The target, a bacterial metalloregulator of the ArsR/SmtB transcription factor family: MTPDIFKLHASFCGIFSSDIRLHIMWLLAEEEKTVTELANALNITVANVSQHLSIMRSLGAVSSRREGRVIYYHIANQKFYQGAQLIREGLLEEMEKRLNAVHLEQKITEDETEVEHEQKEILAD

The starting antibody Fv: VH: QVQLQESGPGLVKPSQTLSLTCTVSGGSTSSSGYYSSWIRQPPGKGLEWIGVIDYGDNTNYSPSLKSRVSISWDTSKNQFSLKLSSVTPADTAVYYCARGGRISPDGYDFYWGQGTMVTVSS VL: QSALTQPPSVSGTPGQSVTISCAGANNDGVNLDRLSWYQQLPGTAPKLMIYKVNIRASGIPDRFSGSKSGNTASLTISGLQAEDEADYYCASKLPLYAWVFGTGTKLTVL

Backbone model:
């Protein structure tokens, strides 16, 4: 049976609909971490992090290893982080383009206002 | 105490593939807690990170070398290998294998091999 | 070229303080908060001195200190001694266990 790759891919991308899960991805790219370390870094509860990690693990985005009584989580495949990073880069590039366009419109409007003001002063003379 | 030893030919001809092996002994047997790296240093020049592999076969390579480099792990022999294809004299360097992990300090240190000189020459 | 640039050489006399700079190109892969300093004596592997900007590795004398300001990290060696003559590298830890090393600085003790 061959799974529908678009359905599989869409299901996996649901991981990225949460700002907390994206932040977890970035933290784990730095180093493998325990639930407690993630909770401290995110300033949220261990229970909350555990719920997010359960979702990410069930979809294959993270894996864990046990060392004694401690469980460390890590990114299951580096391409998951690299892909998310490329999406963020594209997002930031598009936001910069829009910000520059807004600044240009404001500058044009300011110049037009100055011209109208100067023309009005001349006529008043 | 973790110990690393590089092995392989000291002389490689241009256009051939440089192949080195690092044998790891001592230390923890936890495979997922350690990351195995190659770093090189041309004579009289600076350190250059080449790449890394974990026991899950996930690799990350220097952008400048990624088209020519391959790192692989043989867990049965506790060894990991570097292959660098299409070598030129610019690839002449001391090659270090190194092993890092969480243990010390926060993953910023390495257990280094002794280094092995590889000369690329006709 | 390396994203971390160091002066090729610095020198000092015993008892002086010297500072080695490490300037980052402000790019997405380099985070100066993760910057380390390594000492390399001739014919040996590098030795970690400072990590996370200013934390001394175990056994490193307090005359070695690190700092950063803006886009530049610095290693300062106070009370310079002849044994400090070595090559020094800054390095940045990158995501997914990648690293970038600085261009290196030869410290000469006169």
């Amino acid at each position: 049976m061959t799974p529908d790759i678009f359905k599989l891919h869409a299901s996996f991308c649901g991981i990225f609909s949460s700002d907390i899960r994206l932040h977890i991805m970035w933290l784990l790219a730095e180093e493998e971490k325990t639930v407690t370390e993630l909770a401290n870094a995110l300033n949220i509860t261990v229970a909350n992090v555990s719920q997010h990690l359960s979702i990410m693990r069930s979809l294959g985005a993270v894996s864990s290893r046990r060392e004694g009584r401690v469980i460390y989580y890590h990114i299951a495949n580096q391409k998951f982080y690299q892909g998310a990073q490329l999406i963020r880069e594209g997002l930031l590039e598009e936001m910069e383009k829009r910000l520059n366009a807004v600044h240009l419109e404001q500058k044009i409007t300011e110049d037009e206002t100055e011209v109208e003001h100067e023309q009005k002063e001349i006529l008043a003379d | 105490q973790v110990q690393l030893q590089e092995s392989g030919p000291g002389l490689v001809k241009p256009s051939q593939t440089l192949s080195l092996t690092c044998t790891v002994s001592g230390g923890s047997t936890s495979s997922s807690g350690y990351y195995s790296s190659w770093i090189r240093q041309p004579p009289g020049k600076g350190l250059e990170w080449i790449g890394v592999i974990d026991y899950g076969d996930n690799t990350n390579y220097s952008p400048s070398l990624k088209s020519r480099v391959s790192i692989s792990w043989d867990t049965s022999k506790n060894q990991f290998s570097l292959k660098l294809s299409s070598v030129t004299p610019a690839d002449t360097a001391v090659y270090y294998c190194a092993r890092g992990g969480r243990i010390s300090p926060d993953g910023y240190d390495f257990y280094w091999g002794q280094g092995t000189m590889v000369t690329v020459s006709s | 070229q390396s994203a971390l640039t160091q002066p090729p050489s610095v020198s000092g006399t015993p008892g002086q303080s010297v500072t080695i700079s490490c300037a980052g190109a402000n790019n997405d892969g380099v985070n100066l908060d993760r910057l380390s300093w390594y000492q390399q004596l001739p014919g040996t592997a590098p030795k970690l001195m400072i990590y996370k900007v200013n934390i001394r590795a175990s056994g490193i004398p307090d005359r070695f200190s690190g700092s950063k300001s803006g886009n530049t990290a610095s290693l300062t060696i106070s009370g310079l001694q002849a044994e400090d003559e070595a090559d020094y590298y800054c390095a940045s830890k990158l995501p997914l266990y990648a690293w970038v090393f600085g261009t290196g600085t030869k410290l000469t003790v006169l």

Antibody residues carry the prefix H: or L: and are numbered sequentially along each chain; target residues have no prefix. At the site's acidic stretch, L:R34 pairs with E30 and L:K93 with E31, while H:R102 hydrogen-bonds to the E32 backbone and pairs with E37. Nearby, L:L96 rests on a helical surface formed by A29, Q78, Y81 and Q82. All structures and binding changes here are a model's predictions, not measurements.

The first candidate combines H:S32->G, H:S36->W and H:D54->Y. In silico, these mutations should raise affinity for the target. In CDR-H2, H:Y54 makes a hydrogen bond to Q78 that the shorter aspartate lacks. H:G32 gives up serine's hydrogen bond to R65, and H:36 has no steady contact either way. The tyrosine plausibly explains the gain, though it is not tested alone. This becomes the current lead.

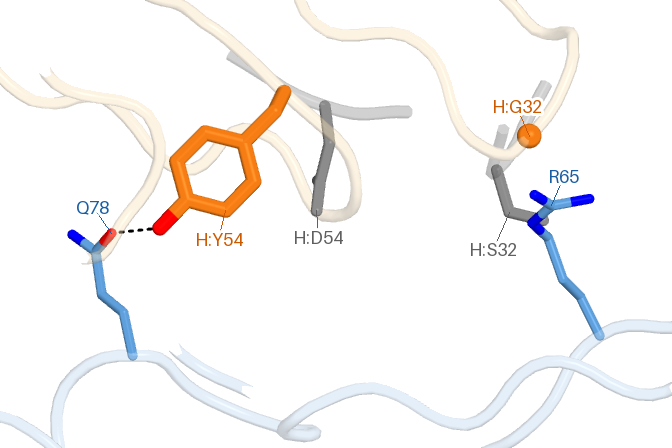
H:S32->G and H:D54->Y near R65 and Q78, with old side chains gray, new ones orange and target residues blue. Dashes in these pictures mark polar contacts in a single prediction; a bond that most other predictions lack is treated as absent in the text.

Where H:G32->R and H:R102->E are made, predicted affinity falls sharply. H:R102, in CDR-H3, engages E32, E37 and Y72, whereas glutamate only grazes E31. Meanwhile, H:R32 presses a positive charge against R65. Both mutations put like charges together, so either may be costly. The current lead stays.

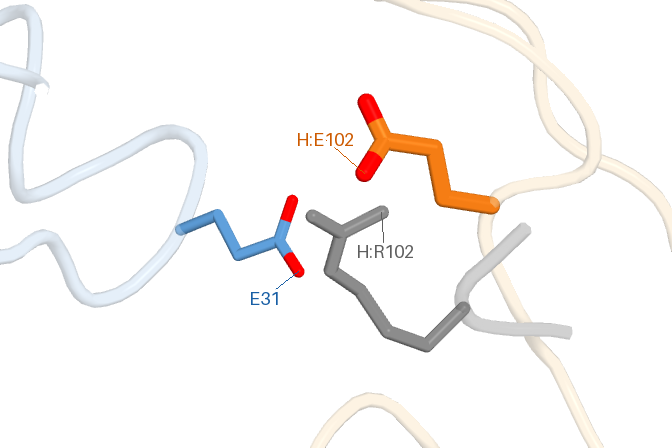
H:R102->E near E31, with the old binder overlaid on the new pose.

Next come H:Y54->W, H:N58->I and L:R34->Q: a large predicted regression from the current lead. The model cannot place this candidate confidently, so only the old contacts offer clues. H:Y54 and H:N58 both touch Q78, and neutral glutamine cannot reproduce the salt bridge from L:R34 to E30. None of the mutations is kept.

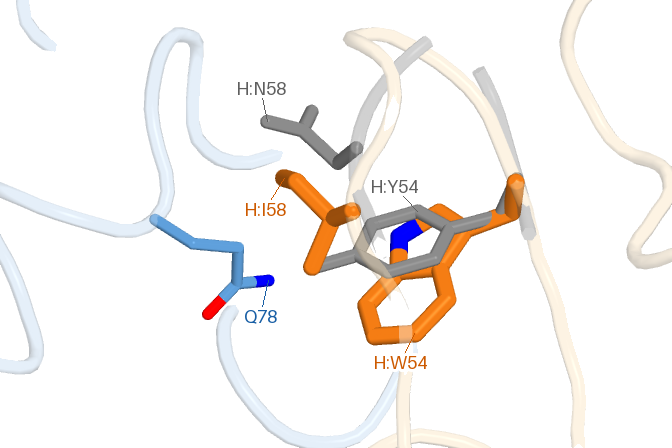
H:N58->I and H:Y54->W beside Q78.

According to the structural model, the combination of H:G33->L, H:G107->E and L:Y97->D greatly decreases binding. No reliable pose emerges. In the current lead, L:Y97 lies against E31 and H:G107 brushes it, so two new carboxylates could repel that glutamate. Leucine at H:33 also adds bulk near E32 and R65. The candidate is dropped.

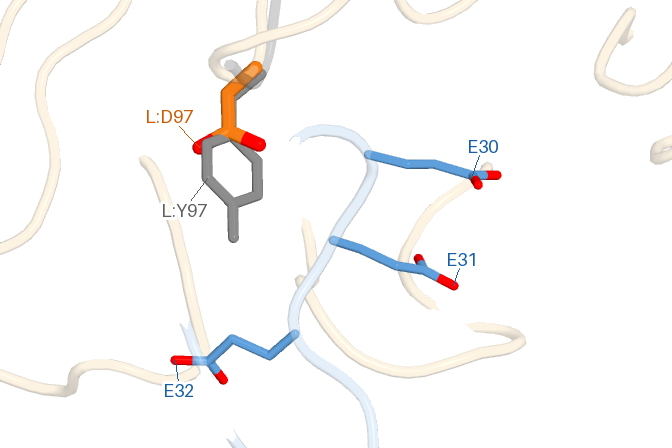
L:Y97->D near E30, E31 and E32, with the variant overlaid on the earlier pose.

With L:R34->H and L:L96->Y present, the binder's hold is expected to loosen markedly. L:L96, in CDR-L3, nestles among A29, Q78, Y81 and Q82, its backbone hydrogen-bonded to that of A29. Tyrosine may be too large there, and mostly neutral histidine is a poor substitute for arginine opposite E30. Without a dependable pose, both remain inferences. The current lead stands.

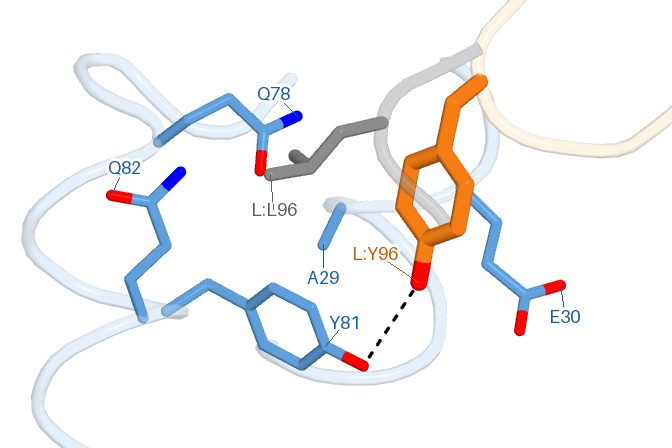
L:L96->Y among A29, E30, Q78, Y81 and Q82.

After H:Y55->N, H:I103->T and H:D106->R, the binder shows a computed gain in affinity over the current lead. H:D106 has no steady contact, but arginine there bonds to the E32 backbone, forms a salt bridge with E37 and leans on Y72. Swapping negative charge for positive suits this acidic surface and may outweigh the reduced contact between H:55 and target residue H74. H:103 makes no steady contact before or after. All three mutations carry forward.

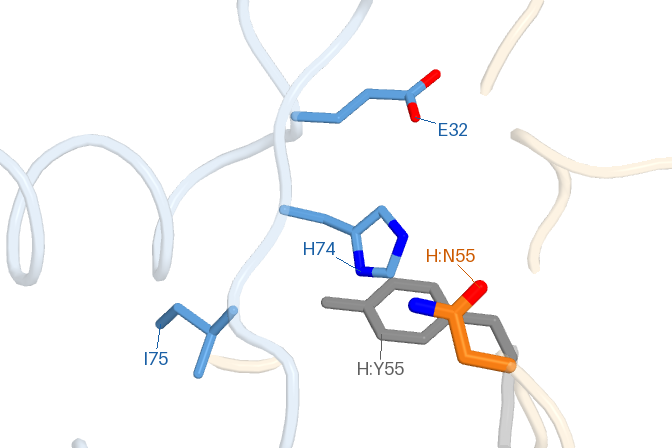
H:Y55->N with target residues E32, H74 and I75.

In silico, L:P95->E with L:Y97->H should lower affinity substantially. The proline sits against A29 and Y81, and the tyrosine against E31; their replacements cannot be placed with confidence. Glutamate probably fits poorly on a nonpolar spot beside acidic residues, and losing proline may relax the loop. Neither mutation is retained.

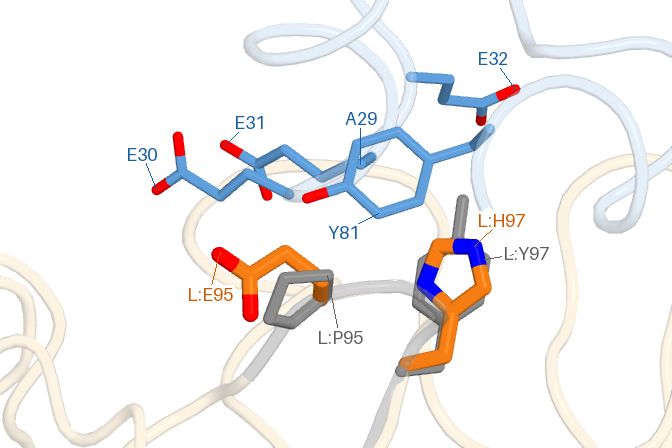
L:P95->E and L:Y97->H with A29, E30, E31, E32 and Y81.

Where H:G101->P and L:A98->R are made, modelled affinity climbs. Neither new residue touches the target steadily, and the old glycine only skims E31, so direct contacts do not explain the gain. Elsewhere, H:N60 acquires a hydrogen bond to Q78. A stiffer CDR-H3 or added positive charge might contribute. The pair joins the current lead.

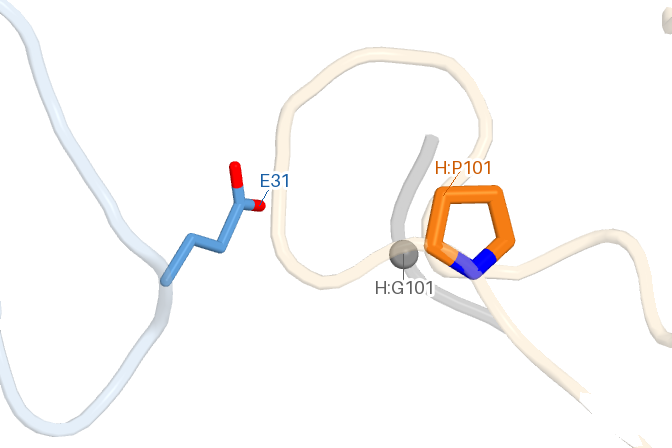
H:G101->P near E31.

The next entry is H:T59->I with L:Y97->R: a steep predicted regression. The hydrogen bond from H:59 to Q78 survives, as it uses the backbone. Arginine at L:97 merely skims L28 through E32, where tyrosine rests against E31. H:R102 also loses its contacts with E32 and pairs with E67 instead. Positive charge, it seems, does not guarantee a fit beside these glutamates. The current lead is unchanged.

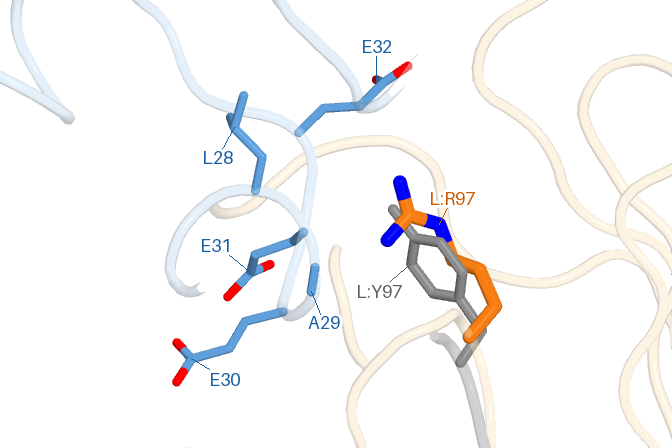
L:Y97->R alongside L28 through E32.

According to the model, combining H:Y108->R, L:L96->Y and L:Y97->E strongly decreases binding. The pose becomes uncertain. The leucine on the helical surface again gives way to a larger ring, and an acid replaces the tyrosine against E31. H:Y108 has only slight contact with E31, and its mutation's share is unknown. This candidate is set aside.

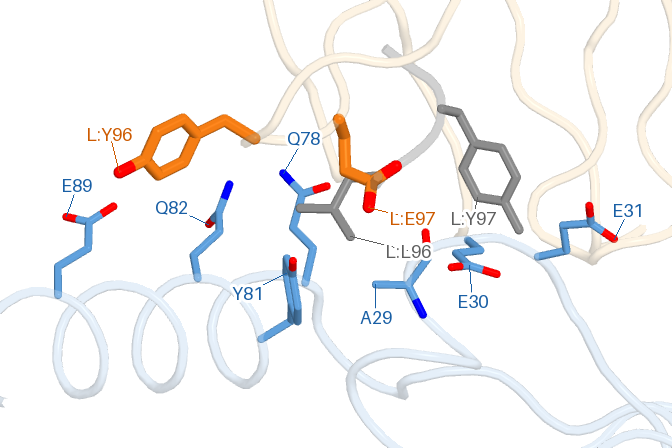
L:L96->Y and L:Y97->E overlaid on the earlier pose, near A29, E31, Q78, Y81 and Q82.

Given H:N58->W, H:T103->W and L:K93->R, the binder's predicted hold loosens greatly. In the current lead, H:N58 lies against Q78, H:T103 now meets Y72, and L:K93 only brushes E30 and E31. Tryptophans may overcrowd places that accommodate small polar residues, although no trustworthy pose confirms this. All three are discarded.

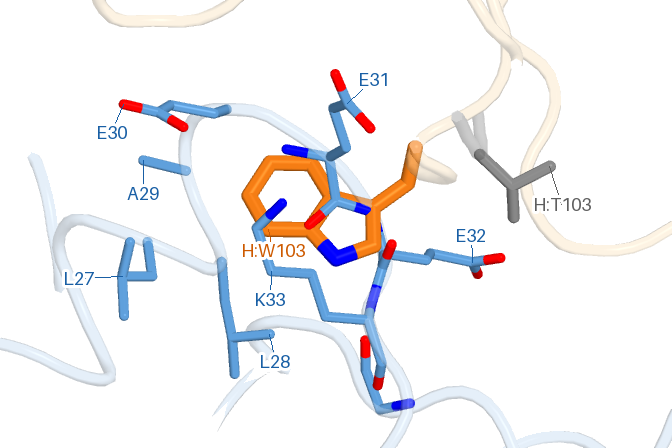
H:T103->W overlaid on the earlier pose, with L27 through K33 and Y73.

After H:G32->N and H:T103->S, the binder shows roughly the same predicted affinity as the current lead. Asparagine, like glycine, hardly reaches E32 and R65, and serine preserves threonine's contact with Y72. L:R34 gains some packing against E30 without evident overall benefit. The current lead keeps its place.

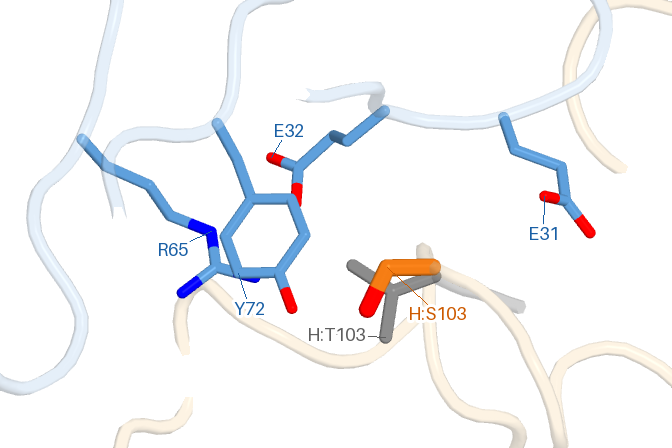
H:T103->S with E31, E32, R65 and Y72.

In silico, H:Y54->R with L:L96->V should lower affinity considerably. The model finds no convincing pose. The tyrosine that bonds to Q78 is gone, and valine, shorter and branched nearer the backbone, may not fill leucine's place. Either could account for the loss, and neither is kept.

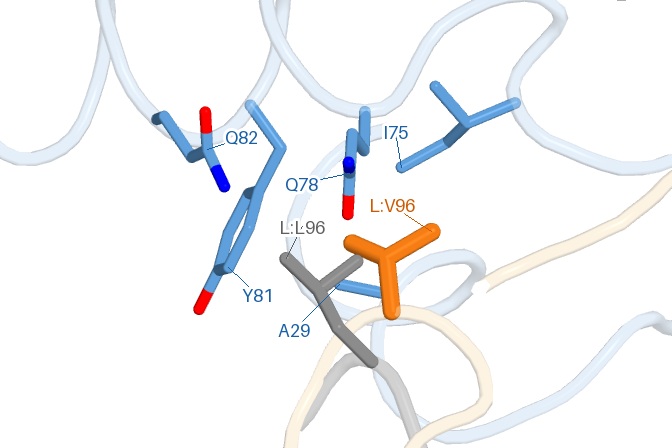
L:L96->V among A29, I75, Q78, Y81 and Q82.

Where L:R34->F and L:L96->W are made, computed affinity drops far below the current lead's. Phenylalanine cannot form the salt bridge to E30, and tryptophan may be too bulky to sit against the helices while keeping the backbone bond to A29. The pose is too uncertain to check this, and the candidate is rejected.

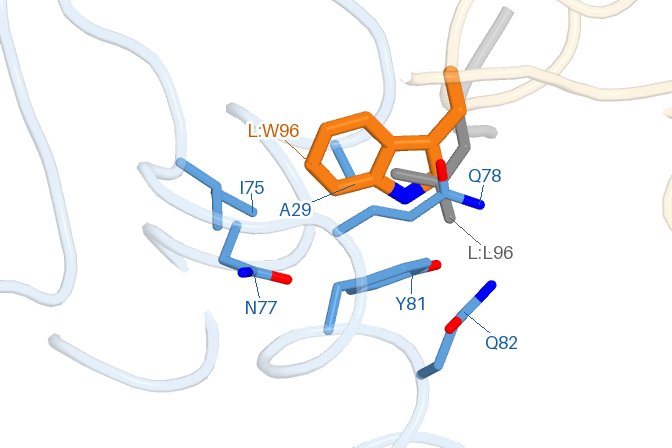
L:L96->W among A29, I75, N77, Q78, Y81 and Q82.

The best design overall carries H:S32->G, H:S36->W, H:D54->Y, H:Y55->N, H:G101->P, H:I103->T, H:D106->R and L:A98->R. It has a confidently modelled interface and is predicted to bind far better than the start.

Its sequence: VH: QVQLQESGPGLVKPSQTLSLTCTVSGGSTSSGGYYWSWIRQPPGKGLEWIGVIYNGDNTNYSPSLKSRVSISWDTSKNQFSLKLSSVTPADTAVYYCARGPRTSPRGYDFYWGQGTMVTVSS VL: QSALTQPPSVSGTPGQSVTISCAGANNDGVNLDRLSWYQQLPGTAPKLMIYKVNIRASGIPDRFSGSKSGNTASLTISGLQAEDEADYYCASKLPLYRWVFGTGTKLTVL

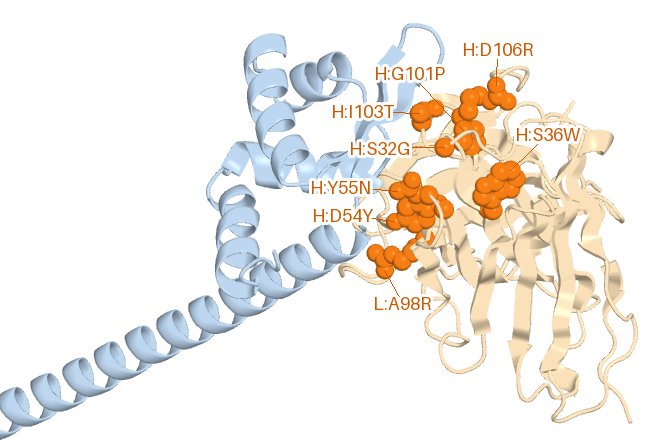
The final complex, with the target pale blue, the binder pale orange and mutated side chains as orange spheres.

Against the helical surface, the predictions favor moderately sized nonpolar residues, L:P95 and L:L96, with a backbone bond to A29. Around Q78 they favor neutral polar partners: hydrogen bonds from H:Y54 and H:N60, a backbone bond at H:T59, and contact from H:N58.

Along the acidic stretch, they favor arginines at L:34 for E30 and at H:102 for E32, with the ring of L:Y97 and hydrogen bonds from H:S104 meeting E31. A small threonine or serine at H:103 suits Y72. The contacts H:R106 makes on arrival are not among those of the final interface, so its lasting role is unclear.

The predictions argue against adding acids near E30 to E32, putting bulky residues at H:58 or H:103, and replacing H:Y54, L:R34, L:L96 or L:Y97. Because every candidate carries several mutations, these cautions rest on combinations and do not establish any single residue's effect.